Mutating a nanobody against TraM

The target was the probable transcriptional repressor TraM: MNDMGSSEVNDENKEKEARYSVMTKSELEALAVSAIREHRRLLWADQAVYEEWLRASDDPSISGPVLQTLQDEYVARQKRSEAQQEELSDILDALGFVPDVPFDDDN

The starting nanobody, numbered sequentially along its chain: QVQLQESGGGLVQAGGSLRLSCAASGQTSSLAVIGWFRQAPGKEREFVALIDRILLSTYYADSVQGRFTISRDNAETTVYLQMNSLKPEDTAVYYCAASRRLGRRSEKDIDYWGQGTQVTVSS

The two are predicted to dock like this:
Amino acid sequence: MNDMGSSEVNDENKEKEARYSVMTKSELEALAVSAIREHRRLLWADQAVYEEWLRASDDPSISGPVLQTLQDEYVARQKRSEAQQEELSDILDALGFVPDVPFDDDN
Amino acid sequence: QVQLQESGGGLVQAGGSLRLSCAASGQTSSLAVIGWFRQAPGKEREFVALIDRILLSTYYADSVQGRFTISRDNAETTVYLQMNSLKPEDTAVYYCAASRRLGRRSEKDIDYWGQGTQVTVSS
């Protein structure tokens, strides 16, 4: 299959794999911990934006274009969070285990 | 590679309880998600319960919420499904399922499957 999109995706994956292969296990683990925390943060933020959209969709004073803007933000955030989730999975594959990352213990 | 082996299935009367076990071996520390699906005769395989090791949470299908509990042994290689208040509609082959990658609760997102264990709930 000769697909320009497929070729570009393969090149990005190859670059990511090369980057991880030169990292120490300690560096990979720190990256994994950071990515896990970012994943949790992104999902929290996505929920907040979704709830904003829900409130707006129930408000008859909100214009169609404003509602569309909120929906576009929600969709864009979901796409970003899915990409970050895939990157997190790639980091964990390179690390070889899922580190134990407790919730919010430094706040 | 990860191998999954279920046990604990059998015949039980409606209202009864059953505990399924899934012994995991191999590179089990790499698993991000582990849980259970089931397949009733003539139906598609459906999600039952999972443990998400990234979000540190458990999730259940609506049909089993409050009746089933998923848990792990603190030695970390065995996952359990405690099934209480069983109903004839819970009759199915139950599969242990695991993934190295995060995803939705769809069978297409699962990397590793057990062989299945039959649960039959008589009325």

Every structure and outcome here reflects a computational prediction of the interface, and none was measured in a lab.

The first candidate was S29->R + R53->K, and its predicted engagement of the target improved on the starting design. In CDR1, S29 had made a backbone-to-backbone hydrogen bond with target V98. Arginine kept that bond and laid its longer side chain against target F97. In CDR2, R53 had rested on target V98, whereas lysine found no lasting partner. The added packing on F97 was a plausible source of the gain, but neither mutation was tried alone. Both were carried into the running best.

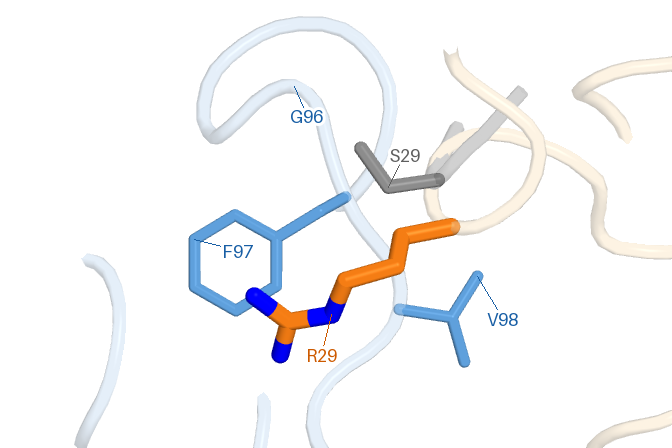
Binder S29->R beside target G96, F97 and V98, with the old side chain in gray, the new one in orange and target residues in blue. Only one of the repeated predictions is pictured each time, with dashes for its possible hydrogen bonds; the text goes by what most predictions agree on, which may be fewer bonds.

For R29->I + L55->Y, the computed verdict was strongly detrimental. Binder R29 had lain against target F97, and L55 in CDR2 against target H39, R40 and L43. The mutant could not be placed reliably on the target, so there were no new contacts to read. Tyrosine may have been too bulky for that helical surface, although losing the arginine could also have mattered. Neither mutation was kept.

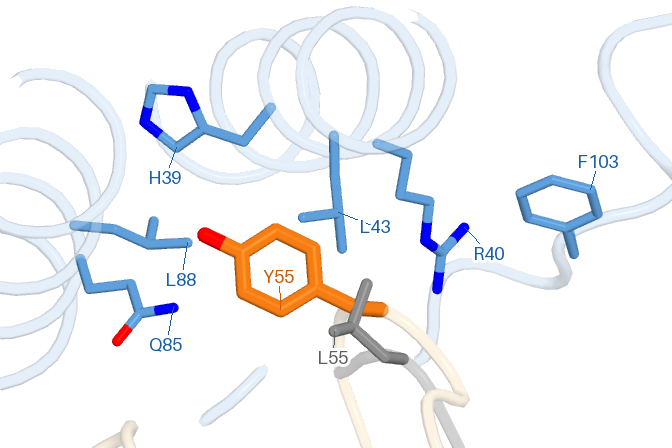
Binder L55->Y with target H39, R40, L43, Q85, L88 and F103.

With L102->V, the nanobody was predicted to bind more tightly. This CDR3 leucine had sat against target H39, Q85 and L88, with its backbone hydrogen-bonded to target S89. Valine preserved all of that, adding packing on S89 and a backbone hydrogen bond to Q85, while binder L56 gained contact with target R40. The shorter hydrophobic side chain probably let the loop settle more snugly against the helices. V102 joined the running best.

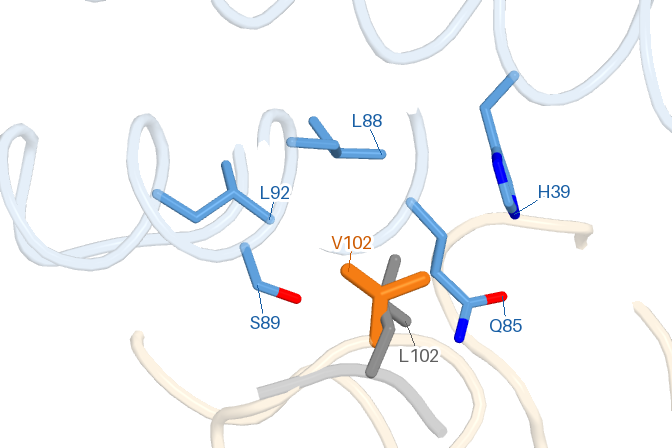
Binder L102->V among target H39, Q85, L88, S89 and L92.

R105->Y improved modelled engagement relative to the running best. Neither arginine nor tyrosine at this CDR3 position touched the target consistently, so the contacts did not explain the result. An effect on the loop's shape or charge was possible, but only a guess. Y105 was carried forward.

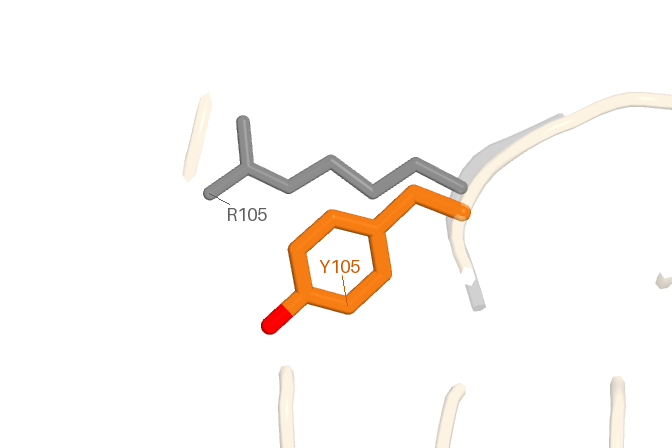
Binder R105->Y, with no target residue near enough to be drawn.

The prediction for A32->Y came out heavily unfavorable. The CDR1 alanine had only grazed target V98, and with tyrosine there was no dependable binding arrangement. A lightly touching residue does not necessarily have spare room around it, and the ring may have crowded the target or the nanobody's own loops. Alanine stayed.

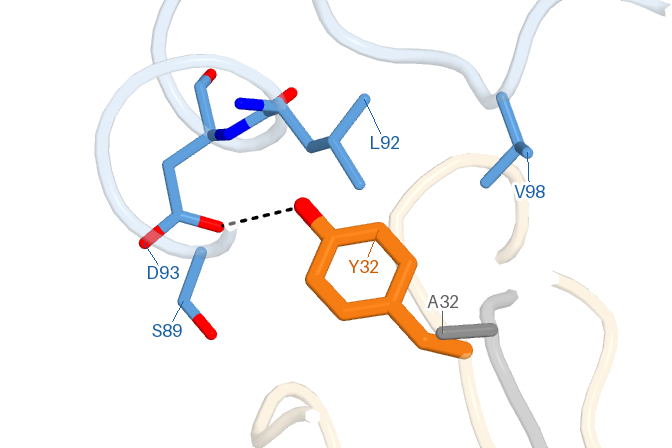
Binder A32->Y with target S89, L92, D93 and V98.

With V102->H + S106->P, expected binding was far weaker. Histidine formed a hydrogen bond to target H39 and stayed against H39 and Q85, but gave up valine's contacts with target L88 and S89. Binder I54 also came off target V98, and binder L55 off H39 and R40, while binder K53 and L56 picked up target V98 and P102, respectively. Binder position 106 had no stable contact either way. A polar ring may have suited the site poorly, or proline may have distorted CDR3. Both were dropped.

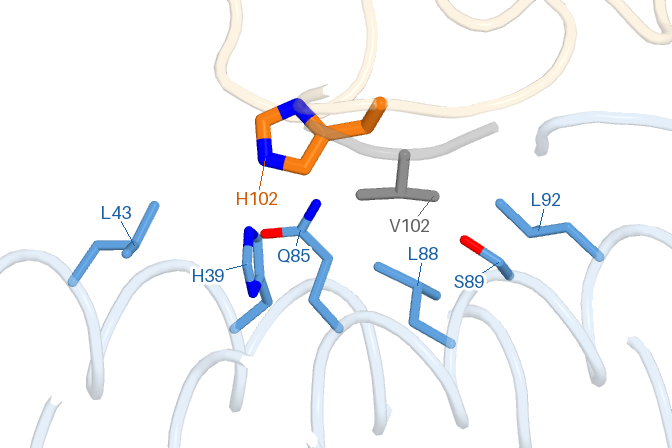
Binder V102->H among target H39, L43, Q85, L88, S89 and L92.

L31->S left predicted engagement comparable to the running best. Both residues at this CDR1 position merely brushed target V98. Binder S30 gained a hydrogen bond to target D93 and contact with G96, and binder K53 reached target V98. In exchange, binder R29 lost its backbone bond to V98, and binder I54 and L55 lost packing on target V98 and R40, respectively. The changes apparently cancelled out, and L31 was retained.

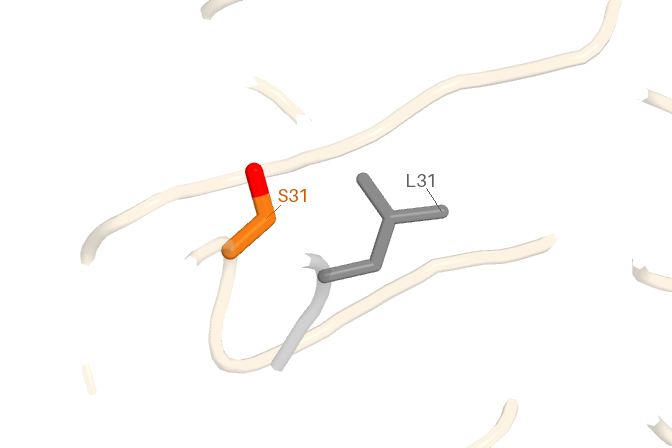
Binder L31->S, with no target residue close enough to show.

R29->A + A32->T was judged very harmful in the prediction and was discarded. Binder A29 lay against target G96 and F97 without the backbone bond to V98, while T32 skimmed target L92 instead of V98. Farther away, binder L55 lost target H39 and R40, and binder R101 lost target S89. These CDR1 mutations seemed to have shifted the seating of the other loops, though their separate effects were unknown.

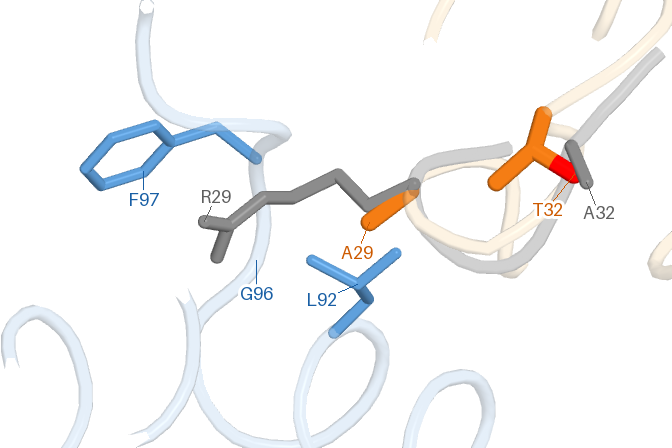
Binder R29->A + A32->T near target L92, G96 and F97, with the old binder laid onto the new pose.

With R100->T, the prediction suggested the nanobody might well bind just as before. The CDR3 arginine had formed a salt bridge with target D93, which the short, neutral threonine hardly reached. The bridge looked dispensable, perhaps because binder R101 also paired with D93. The running best was unchanged.

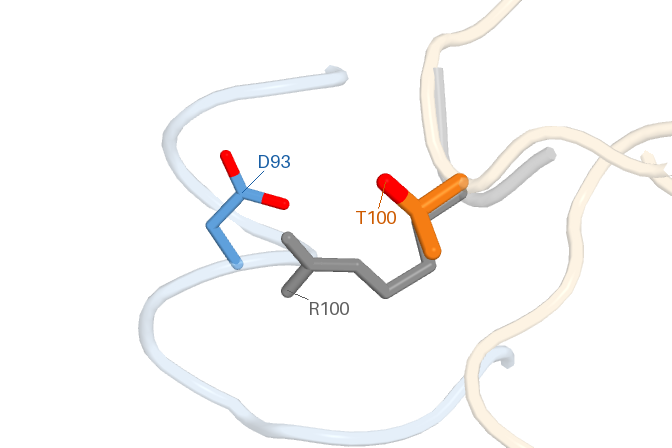
Binder R100->T beside target D93.

R100->L gave modelled engagement on a par with the running best. Leucine could not replace the salt bridge to target D93 and made no persistent target contact at all. With both a polar and a hydrophobic replacement tolerated, this position appeared to contribute little. R100 remained, since nothing had been gained.

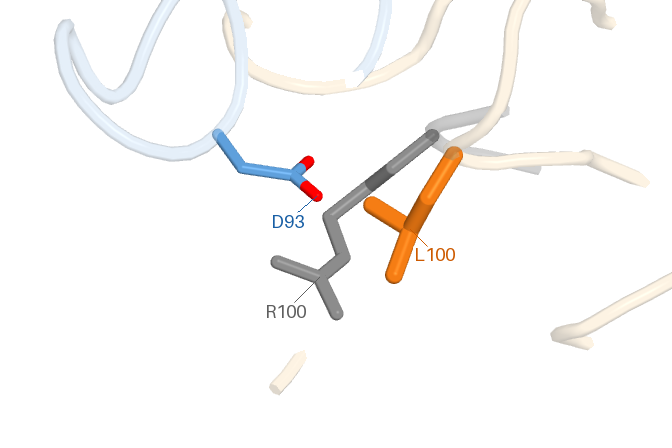
Binder R100->L beside target D93.

For G103->H, the computed verdict was neutral. Glycine at this CDR3 position had only just touched target Q85. Histidine reached target H39, L43 and Q85 and hydrogen-bonded to Q85, and binder L56 gained target P102. However, binder I54 lost target V98, and binder R101 lost its salt bridge to target E86 and its packing on S89. Those losses may have offset the local gains, and the mutation was not adopted.

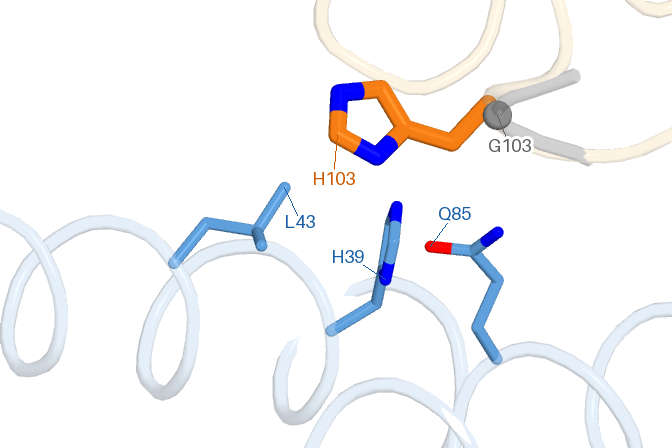
Binder G103->H with target H39, L43 and Q85.

With G103->R + S106->N, the nanobody was expected to bind about as well as the running best. Like histidine, arginine lay against target H39, L43 and Q85 and hydrogen-bonded to Q85. Binder position 106 still had no regular partner, and binder L55 lost target H39. There seemed to be room for a large side chain at 103, but filling it brought no evident benefit. Neither mutation went forward.

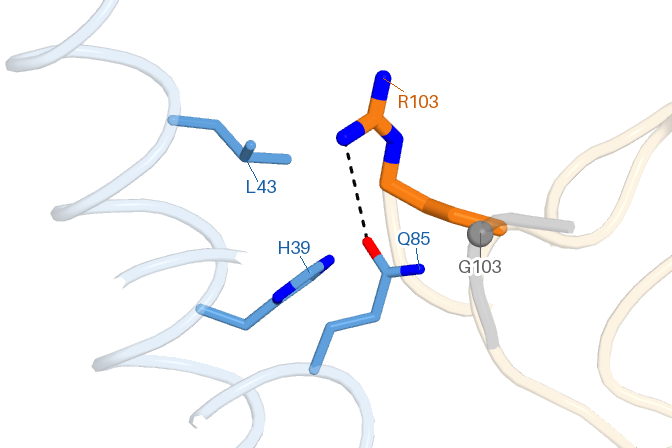
Binder G103->R with target H39, L43 and Q85.

R101->Y reduced predicted engagement relative to the running best. This CDR3 arginine had made salt bridges with target E86, D90 and D93, which line one face of a helix, and had rested on S89. Tyrosine held none of those contacts, and binder R104 also lost its bridge to target E86. The acidic patch appeared to need a long, positively charged partner, a role that a neutral ring could not fill. R101 was kept.

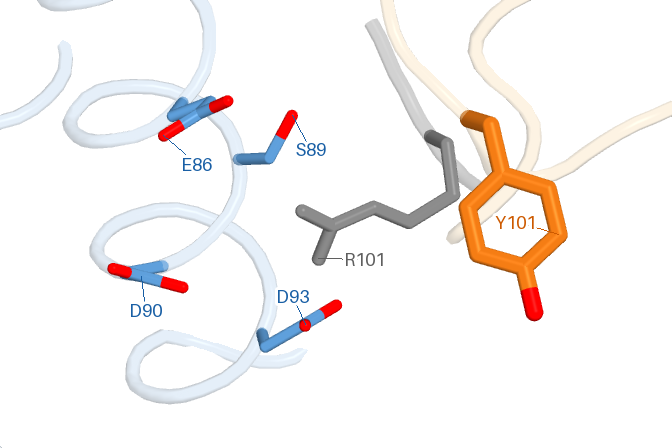
Binder R101->Y with target E86, S89, D90 and D93.

R29->F + L55->Y was computed to be severely detrimental. Binder R29 had engaged target F97 and V98, and binder L55 had covered target H39, R40 and L43. No trustworthy complex emerged, so any stacking of the new phenylalanine on F97 could not be assessed. Tyrosine at 55 was a suspect, having appeared in two poor candidates, but both had also replaced R29. The running best stood.

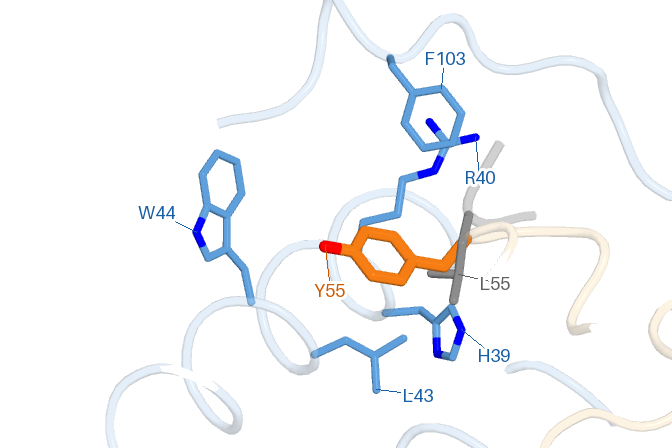
Binder L55->Y with target H39, R40, L43, W44 and F103.

With I54->Y, predicted binding was much weaker. The CDR2 isoleucine had touched both target I36, on a helix, and V98, on a loop, while its backbone hydrogen-bonded to target R40. The mutant's position on the target was uncertain. A compact aliphatic side chain probably fitted between those hydrophobic residues in a way that the longer, hydroxyl-tipped ring could not. I54 stayed.

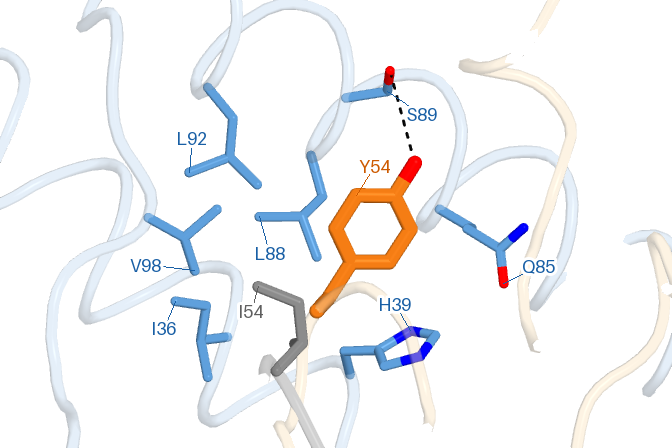
Binder I54->Y among target I36, H39, Q85, L88, S89, L92 and V98.

I54->G + L56->W sharply reduced modelled engagement. Glycine removed the side chain that had met target I36 and V98, and tryptophan enlarged the one that had met target R40 and F103. The prediction settled on no convincing arrangement. Lost hydrophobic packing, a floppier CDR2 or crowding by tryptophan could each have been responsible, and both mutations were left out.

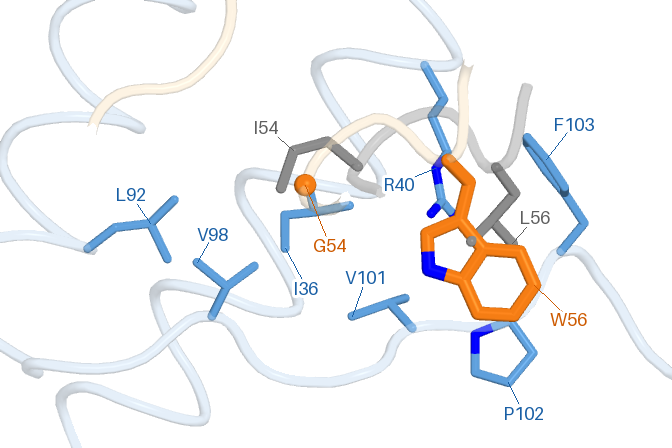
Binder I54->G + L56->W with target I36, R40, L92, V98, V101, P102 and F103.

For L55->F + R104->W, the predicted verdict was a large loss. Binder L55 had packed against target H39, R40 and L43, and R104 in CDR3 had formed a salt bridge with target E86. The new complex was too uncertain to interpret. Phenylalanine may have fitted the leucine's site badly, and tryptophan had no charge to offer E86, but the blame could not be divided. Neither was retained.

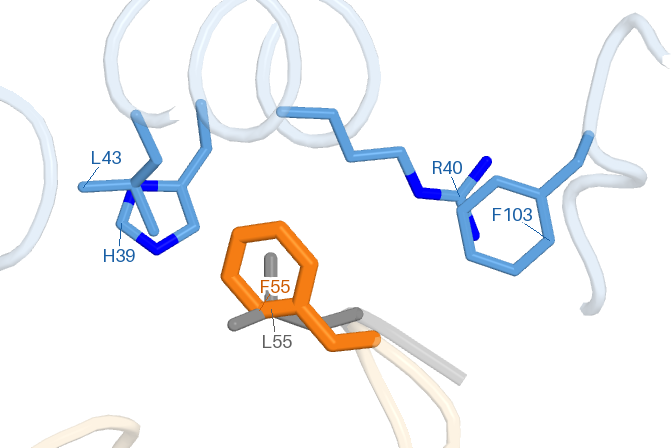
Binder L55->F with target H39, R40, L43 and F103.

The best design overall carried S29->R + R53->K + L102->V + R105->Y. It was predicted to be far better than the starting nanobody, and its interface was modelled with confidence.

Its sequence was: QVQLQESGGGLVQAGGSLRLSCAASGQTRSLAVIGWFRQAPGKEREFVALIDKILLSTYYADSVQGRFTISRDNAETTVYLQMNSLKPEDTAVYYCAASRRVGRYSEKDIDYWGQGTQVTVSS

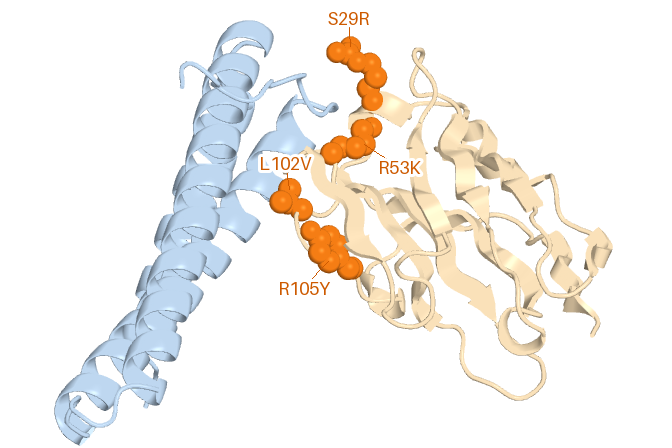
The whole final complex, with the target in pale blue, the binder in pale orange and the side chains that differ from the start as orange spheres.

For anyone designing against this surface, the predictions favored aliphatic side chains of modest size at the center of the interface. In CDR2, that meant I54 against target I36 and V98, L55 against target H39, R40 and L43, and L56 against target R40 and F103. In CDR3, valine was preferred to leucine at 102, where it nestled against target H39, Q85, L88 and S89 with its backbone hydrogen-bonded to the helix.

Around that center, they favored positive charge facing target E86, D90 and D93. Binder R101 had the clearest support, with R104 also pairing with E86, whereas binder R100 was replaceable. In CDR1, the favored arrangement put R29 against target F97 with its backbone bonded to V98, although the arginine's contribution was never isolated. Binder Y105 helped for reasons the contacts did not reveal, and extra contacts from binder position 103 brought no net gain.

The predictions argued against tyrosine at binder positions 32, 54 and 101, each of which hurt on its own. Aromatics at 55, 56 or 104, glycine at 54, threonine at 32, histidine at 102, proline at 106 and replacements for R29 also deserved caution, though they appeared only in paired mutations. Overall, the favored binder kept its hydrophobic contacts compact, its backbone hydrogen bonds intact and an arginine on the target's acidic helix.